The target is a DUF427 domain-containing protein from Methylobacteriaceae.

Target sequence: MAADGRTLKVVHRASGTVLAEGPTGWGMTRFDGGIYIRRRHLVGGTFSVGIVPGLCVYKGFYLSLDYTPPDGPVERALGWIYVVPNPLLPFIWYRVAVPKDHPALDCIA

Starting antibody Fv, with heavy (HC) and light (LC) chains each numbered sequentially: VH: EVQLQQSGPELVKPGASVKMSCKASGYTFTVITMHWVKQKPGQGLEWIGYIIPRSGDTKYNEKFKGKATLTSDKSSSTAYMELSSLTSEDSAVYYCARGRPFAYWGQGTLVTVSA VL: DIVMTQSPATLSVTPGDRVSLSCRASQSVGTTFHWYRQKSHESPRLLIKYANTLESGIPSRFSGSGSGSDFTLSINSVEPEDVGVYYCQNGFSTPITFGSGTKLEIK

Everything said here about structures and binding comes from computation, not from measurement.

## Step 1: HC position 32

HC I32V ranked worse than the starting design. The mutation trimmed one carbon from a branched side chain in CDR-H1. Neither version settled into a reliable pose on the target, so no contact could explain the difference.

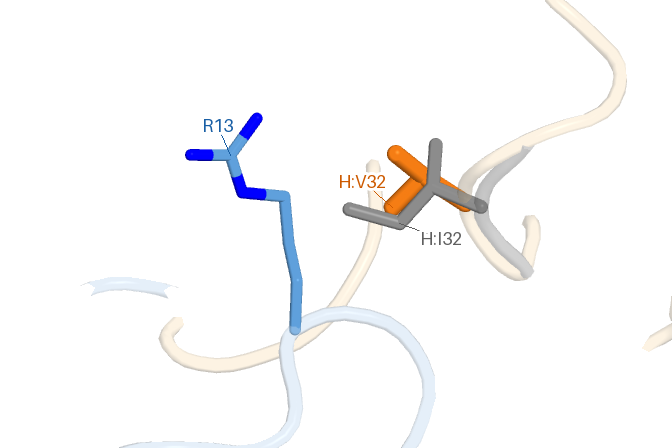
HC I32V near target Arg13, with the old binder laid onto the new pose and, as in every close-up, the old side chain gray, the new one orange and the target blue. These views use one predicted model apiece and draw its polar contacts as dashes; the description keeps to bonds found in a majority of the models.

## Step 2: HC 33 and 100, LC 91

With HC T33Q + HC R100S + LC G91D, predicted binding was reduced. CDR-H1 received a longer polar side chain, CDR-H3 lost a positive charge and CDR-L3 gained a negative one. The placement remained uncertain, and the starting design stayed the current lead.

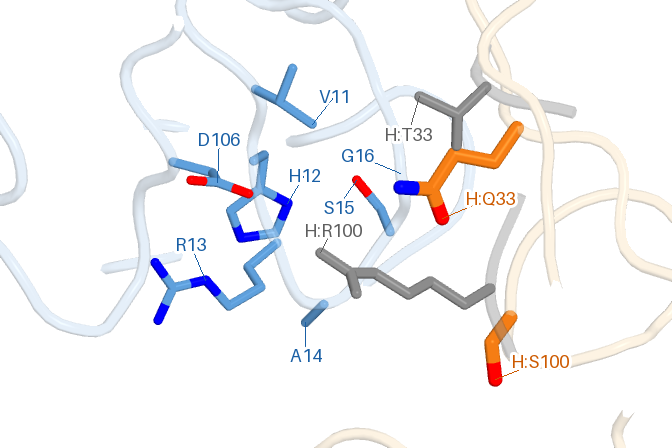
HC R100S and T33Q beside target Val11 through Gly16 and Asp106.

## Step 3: HC position 50

HC Y50N lowered the predicted affinity. A small amide replaced an aromatic ring in CDR-H2, perhaps removing useful packing surface, but there was no trustworthy pose to support that idea.

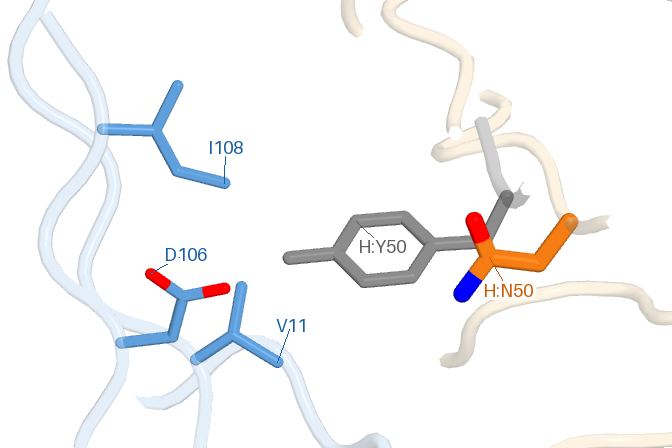
HC Y50N with target Val11, Asp106 and Ile108.

## Step 4: HC 57, 99 and 100

HC D57Q + G99H + R100M ranked worse than the current lead. These mutations neutralized a charge in each of CDR-H2 and CDR-H3 and put a ring where a flexible glycine had been. With the complex still ill defined, the cause was unclear.

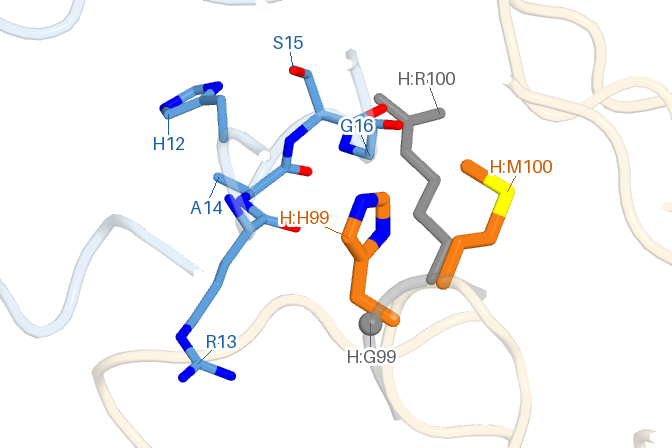
HC R100M and G99H near target His12 through Gly16, with the old binder laid onto the new pose.

## Step 5: LC position 91

LC G91A improved predicted binding and became the current lead. A credible pose now appeared, although Ala91 in CDR-L3 only grazed target Arg13. Alanine restricts the backbone more than glycine does, so the gain may have come from steadying the loop.

In this pose, the backbones of HC Val31 and Arg100 hydrogen-bonded to those of target Val18 and Ser15, respectively, while HC Asp57 formed a salt bridge with target Lys9.

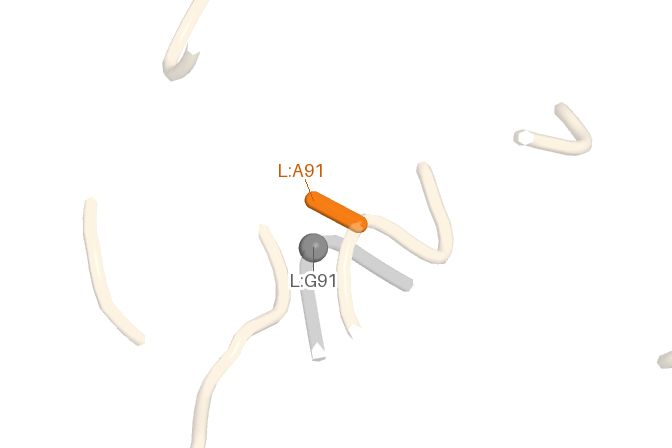
LC G91A, with no target residue near enough to be drawn.

## Step 6: HC 32, 54 and 57

After HC I32F + R54E + D57N, predicted affinity was far lower, and the pose became unreliable. In the current lead, HC Ile32 rested on target Gly16 and Thr17, and HC Arg54 on target Glu21 and Val43. The mutations added bulk at the first spot, brought a negative charge toward the glutamate at the second, and removed the charge that paired with target Lys9. Any of these could have hurt.

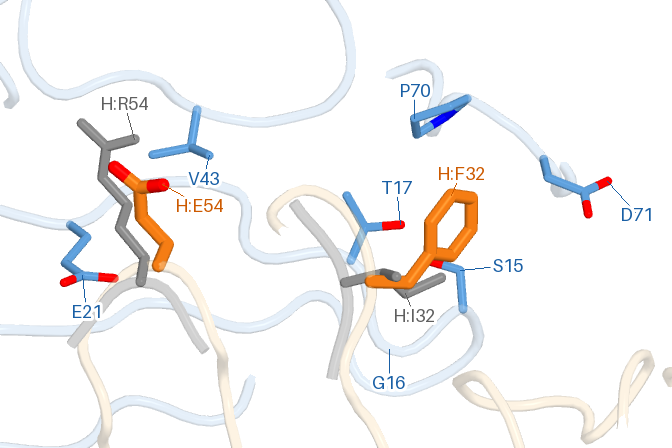
HC I32F and R54E near target Gly16, Thr17, Glu21 and Val43, with the variant laid onto the earlier design's pose.

## Step 7: HC 31 and 55, LC 50

HC V31E + HC S55R + LC Y50D ranked far worse and left no dependable pose. HC Val31 had packed against target Val43, and LC Tyr50 against target Ala14 and Pro73, nonpolar surfaces that offer little to an acid. HC Ser55 had touched target Lys9, which might repel an arginine. All three new charges looked poorly matched, though their effects could not be separated.

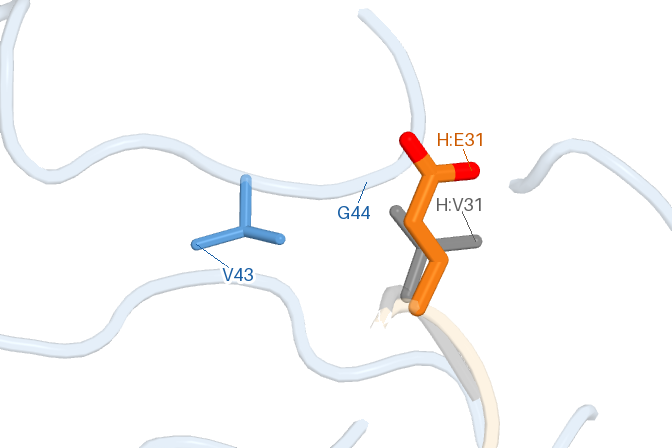
HC V31E beside target Val43 and Gly44.

## Step 8: HC 52, 54 and 100

Predicted binding for HC I52F + R54S + R100G was reduced, with the binder's position again in doubt. HC Ile52 had fitted against target Lys9 and Val11, where a ring may have been too bulky. Glycine also stripped away the HC Arg100 side chain, which had hydrogen-bonded to the backbone of target Arg13 and formed a salt bridge with target Asp106. Serine shortened HC 54 as well, so no single cause stood out.

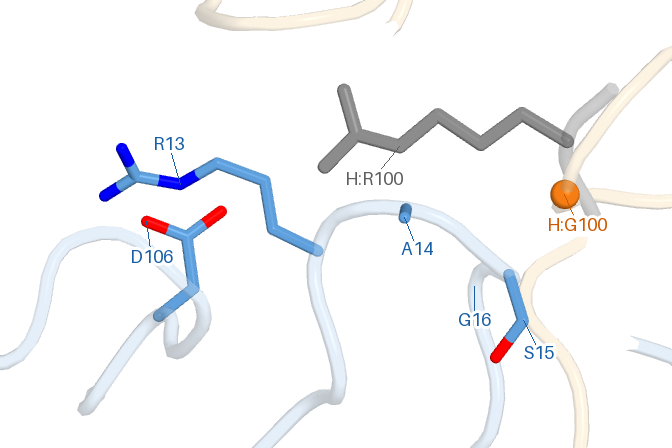
HC R100G near target Arg13 through Gly16 and Asp106, with the variant laid onto the earlier design's pose.

## Step 9: HC 32 and 101, LC 92

HC I32Q + HC P101G + LC F92Y gave a lower predicted affinity and no clear pose. HC Pro101 and LC Phe92 had only brushed target Ala14 and Arg13, respectively. Possible costs were a looser CDR-H3 and the loss of HC Ile32's nonpolar packing on the target strand at Gly16 and Thr17.

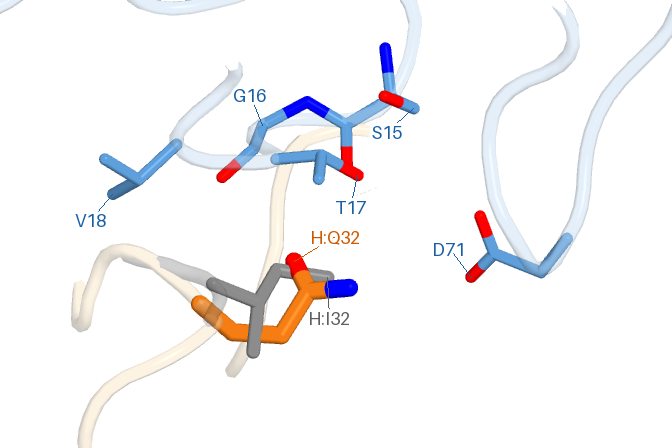
HC I32Q with target Ser15 through Val18 and Asp71.

## Step 10: HC 54 and 100, LC 32

HC R54N + HC R100L + LC T32I ranked far better, and all three were carried forward. HC Asn54 made a hydrogen bond to target Glu21, which the arginine had merely leaned on. HC Leu100 gave up the links to target Arg13 and Asp106, but kept the backbone bond to Ser15 and packed on Ala14 and Ser15. In CDR-L1, LC Ile32 met target Ala14 as the threonine had, now with a wholly nonpolar side chain.

Elsewhere, HC Tyr50 gained a hydrogen bond to target Asp106, and HC Asp57 reached target Ile108. Against this, LC Tyr50 lost its bond to the target Ala14 backbone, and HC Lys59 approached the like charge of target Arg13. A better polar match at Glu21 and hydrophobic cover over the helical turn at Ala14 plausibly outweighed those costs, but this step alone could not divide the credit.

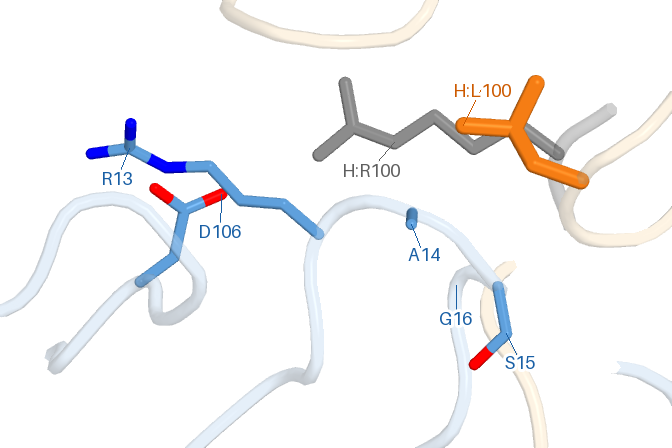
HC R100L against target Arg13 through Gly16 and Asp106.

## Step 11: HC position 54

HC N54R, a reversal of one of those mutations, greatly reduced predicted binding. Arginine still touched target Glu21, but without a hydrogen bond or salt bridge. The HC Ser55 backbone also lost its bond to that glutamate, and a new contact between LC Phe92 and target Pro103 did not compensate. This isolated the value of HC Asn54, whose short amide apparently fitted better than a long side chain of complementary charge.

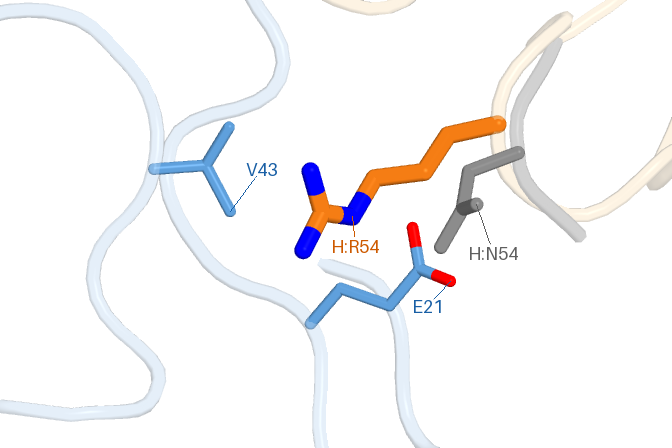
HC N54R beside target Glu21 and Val43.

## Step 12: HC 52, 55 and 57

With HC I52G + S55N + D57K, the design ranked far worse and could no longer be placed with confidence. All three CDR-H2 residues had contacted target Lys9. Glycine removed the packing on that lysine and target Val11, asparagine enlarged HC 55, and HC Lys57 replaced the salt-bridging acid with a like charge. Lost packing and repulsion were both plausible causes.

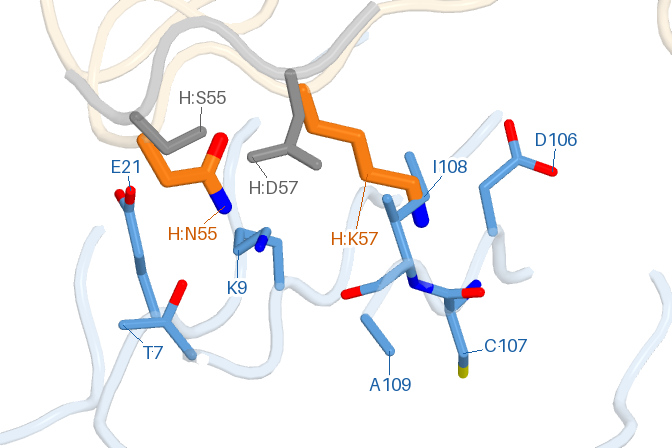
HC D57K and S55N near target Lys9, Glu21 and Ile108, with the variant laid onto the earlier design's pose.

## Step 13: LC position 32

LC I32M made the predicted affinity much lower. Methionine still packed on target Ala14, and contacts even appeared between HC Tyr50 and target Val11 and between LC Phe92 and target Pro103. The contacts therefore did not explain the drop. Compact, branched isoleucine may simply have fitted better than a longer, more flexible chain.

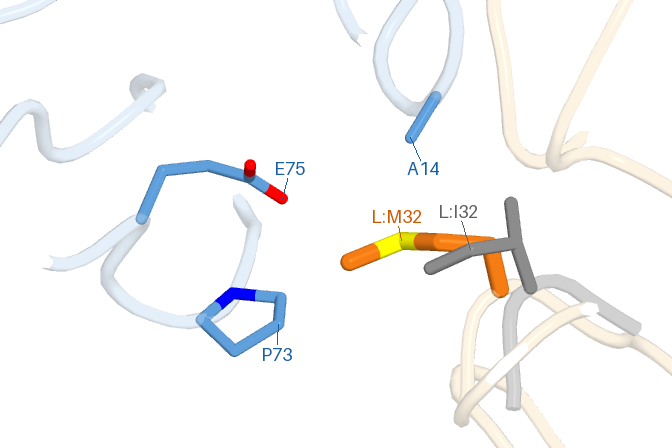
LC I32M with target Ala14, Pro73 and Glu75.

## Step 14: HC 30 and 33, LC 50

For HC T30A + HC T33V + LC Y50F, predicted binding was sharply reduced and the pose uncertain. Each mutation removed a hydroxyl. HC Thr30 had hardly reached target Val18, and LC Tyr50 had lain against the target loop at Gly72 and Pro73. HC Thr33 had hydrogen-bonded to the backbone of target Gly16 through both side chain and main chain. Valine cannot make that side-chain bond, which made it a suspect, though an unproven one.

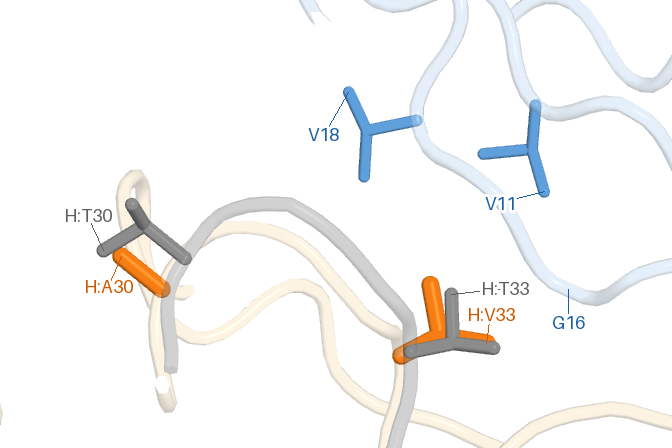
HC T33V and T30A near target Val11, Gly16 and Val18.

## Step 15: HC position 52

HC I52L ranked better and took over as the current lead. Leucine packed on target Lys9 and Val11 just as isoleucine had. Meanwhile, HC Thr33 lost touch with target Val11, and the hydrogen bonds from HC Tyr50 to target Asp106 and from the HC Ser55 backbone to target Glu21 disappeared. The contacts gave no clear reason for the gain, but moving the side chain's branch point outward may have eased the fit.

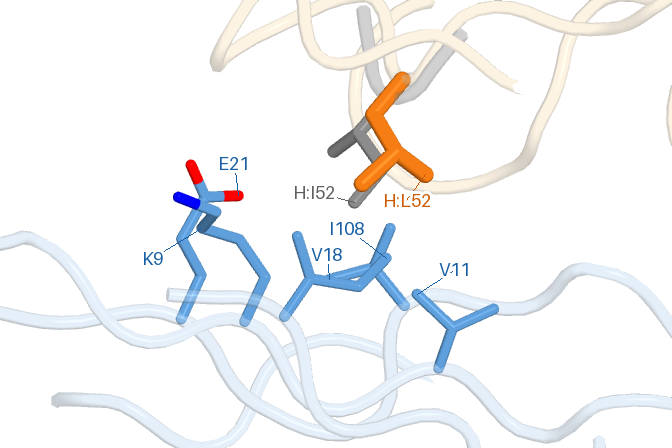
HC I52L among target Lys9, Val11, Val18, Glu21 and Ile108.

## Step 16: HC 32, 33 and 54

Predicted affinity was far lower with HC I32V + T33E + N54R, and the binder adopted a different pose. HC Val32 still touched target Gly16, but HC Glu33 lost the backbone bond to that glycine, instead packing on target Val18 and forming a salt bridge with Lys9. HC Arg54 left target Glu21 to bond with the backbone of Val43. The new interactions seemed a poor trade for the old arrangement.

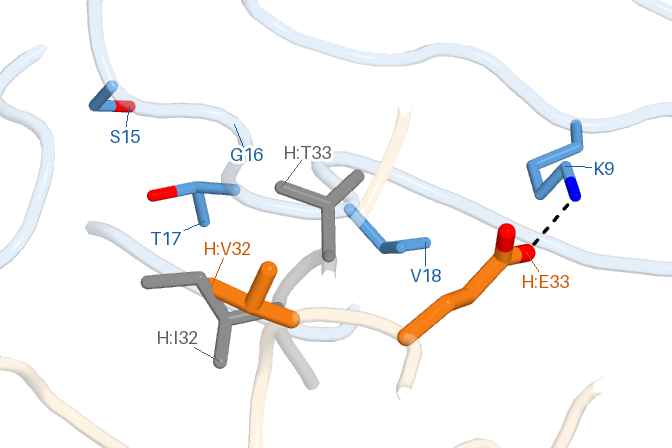
HC T33E and I32V with target Lys9 and Ser15 through Val18.

## Step 17: HC position 33

HC T33E on its own ranked far worse than the current lead. Where threonine had packed on target Gly16 and bonded to its backbone, glutamate made only a glancing contact with target Arg13. The pose shifted, and HC Asp57 came away from target Ile108. A long, charged side chain probably could not be accommodated so close to the target strand.

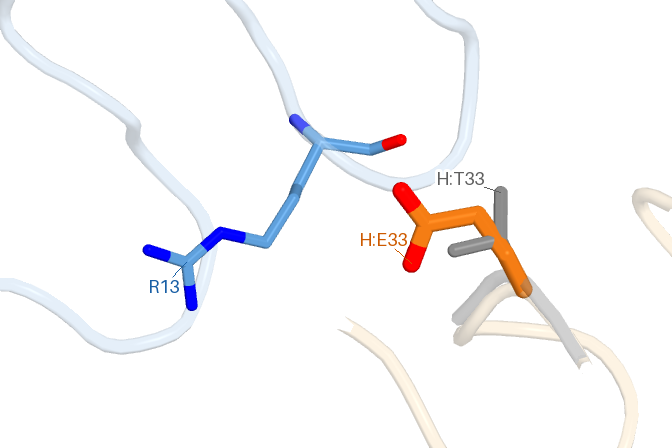
HC T33E near target Arg13, with the old binder laid onto the new pose.

## Step 18: HC 54, 98 and 100

HC N54R + R98K + L100R strongly reduced predicted binding. HC Arg54 again lacked the hydrogen bond to target Glu21, and neither residue at HC 98 held a lasting target contact. HC Arg100 kept the interactions with target Ala14 and Ser15 and regained its bond to the Arg13 backbone, though not the salt bridge with Asp106. Since N54R alone had been very costly, this step did not establish whether leucine was preferable at HC 100.

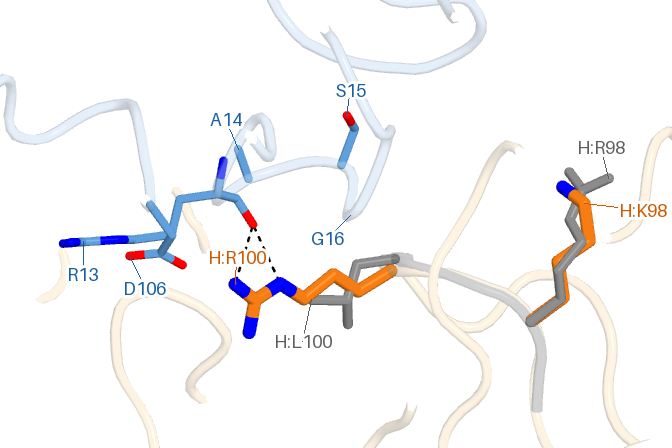
HC L100R and R98K near target Arg13 through Gly16 and Asp106.

## The final design

The best design overall came from step 15 and carried HC I52L + HC R54N + HC R100L + LC T32I + LC G91A. It ranked far better than the starting design, and its interface was predicted with confidence.

Final sequence: VH: EVQLQQSGPELVKPGASVKMSCKASGYTFTVITMHWVKQKPGQGLEWIGYILPNSGDTKYNEKFKGKATLTSDKSSSTAYMELSSLTSEDSAVYYCARGLPFAYWGQGTLVTVSA VL: DIVMTQSPATLSVTPGDRVSLSCRASQSVGTIFHWYRQKSHESPRLLIKYANTLESGIPSRFSGSGSGSDFTLSINSVEPEDVGVYYCQNAFSTPITFGSGTKLEIK

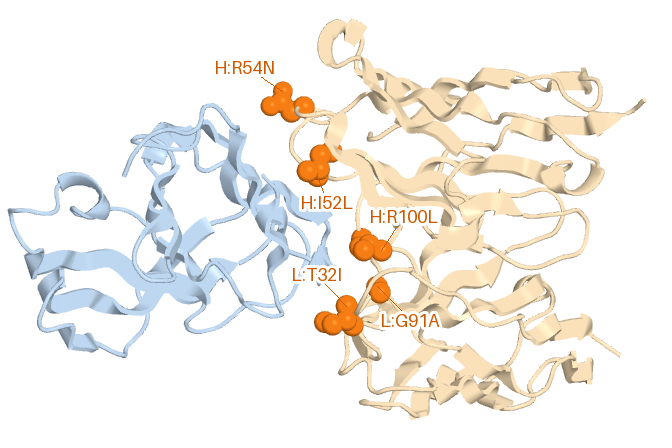
The final complex, with the target pale blue, the binder pale orange and the side chains that differ from the start as orange spheres.

## What this target wants

The predictions favored a binder whose backbone paired with the target's: HC Val31 with Val18, HC Thr33 with Gly16 and HC Leu100 with Ser15. HC Ile32 added packing on target Gly16. Keeping a small threonine at HC 33 was preferred, and glutamate there displaced the pose.

In CDR-H2, they favored leucine at HC 52 against target Lys9 and Val11, and asparagine at HC 54 to hydrogen-bond with target Glu21. HC Ser55 and Asp57 completed the setting for target Lys9, with the acid supplying a salt bridge, although these two were changed only in combinations.

The best models covered target Ala14 with the aliphatic side chains of HC Leu100 and LC Ile32, and laid LC Tyr50 on target Gly72 and Pro73. Alanine was favored over glycine at LC 91, possibly for loop shape.

The clearest things to avoid were arginine at HC 54, glutamate at HC 33 and methionine at LC 32. Combined mutations also cautioned against positive charge near target Lys9 and acids against nonpolar patches. Throughout, close fit appeared to matter more for predicted binding than extra contacts or salt bridges.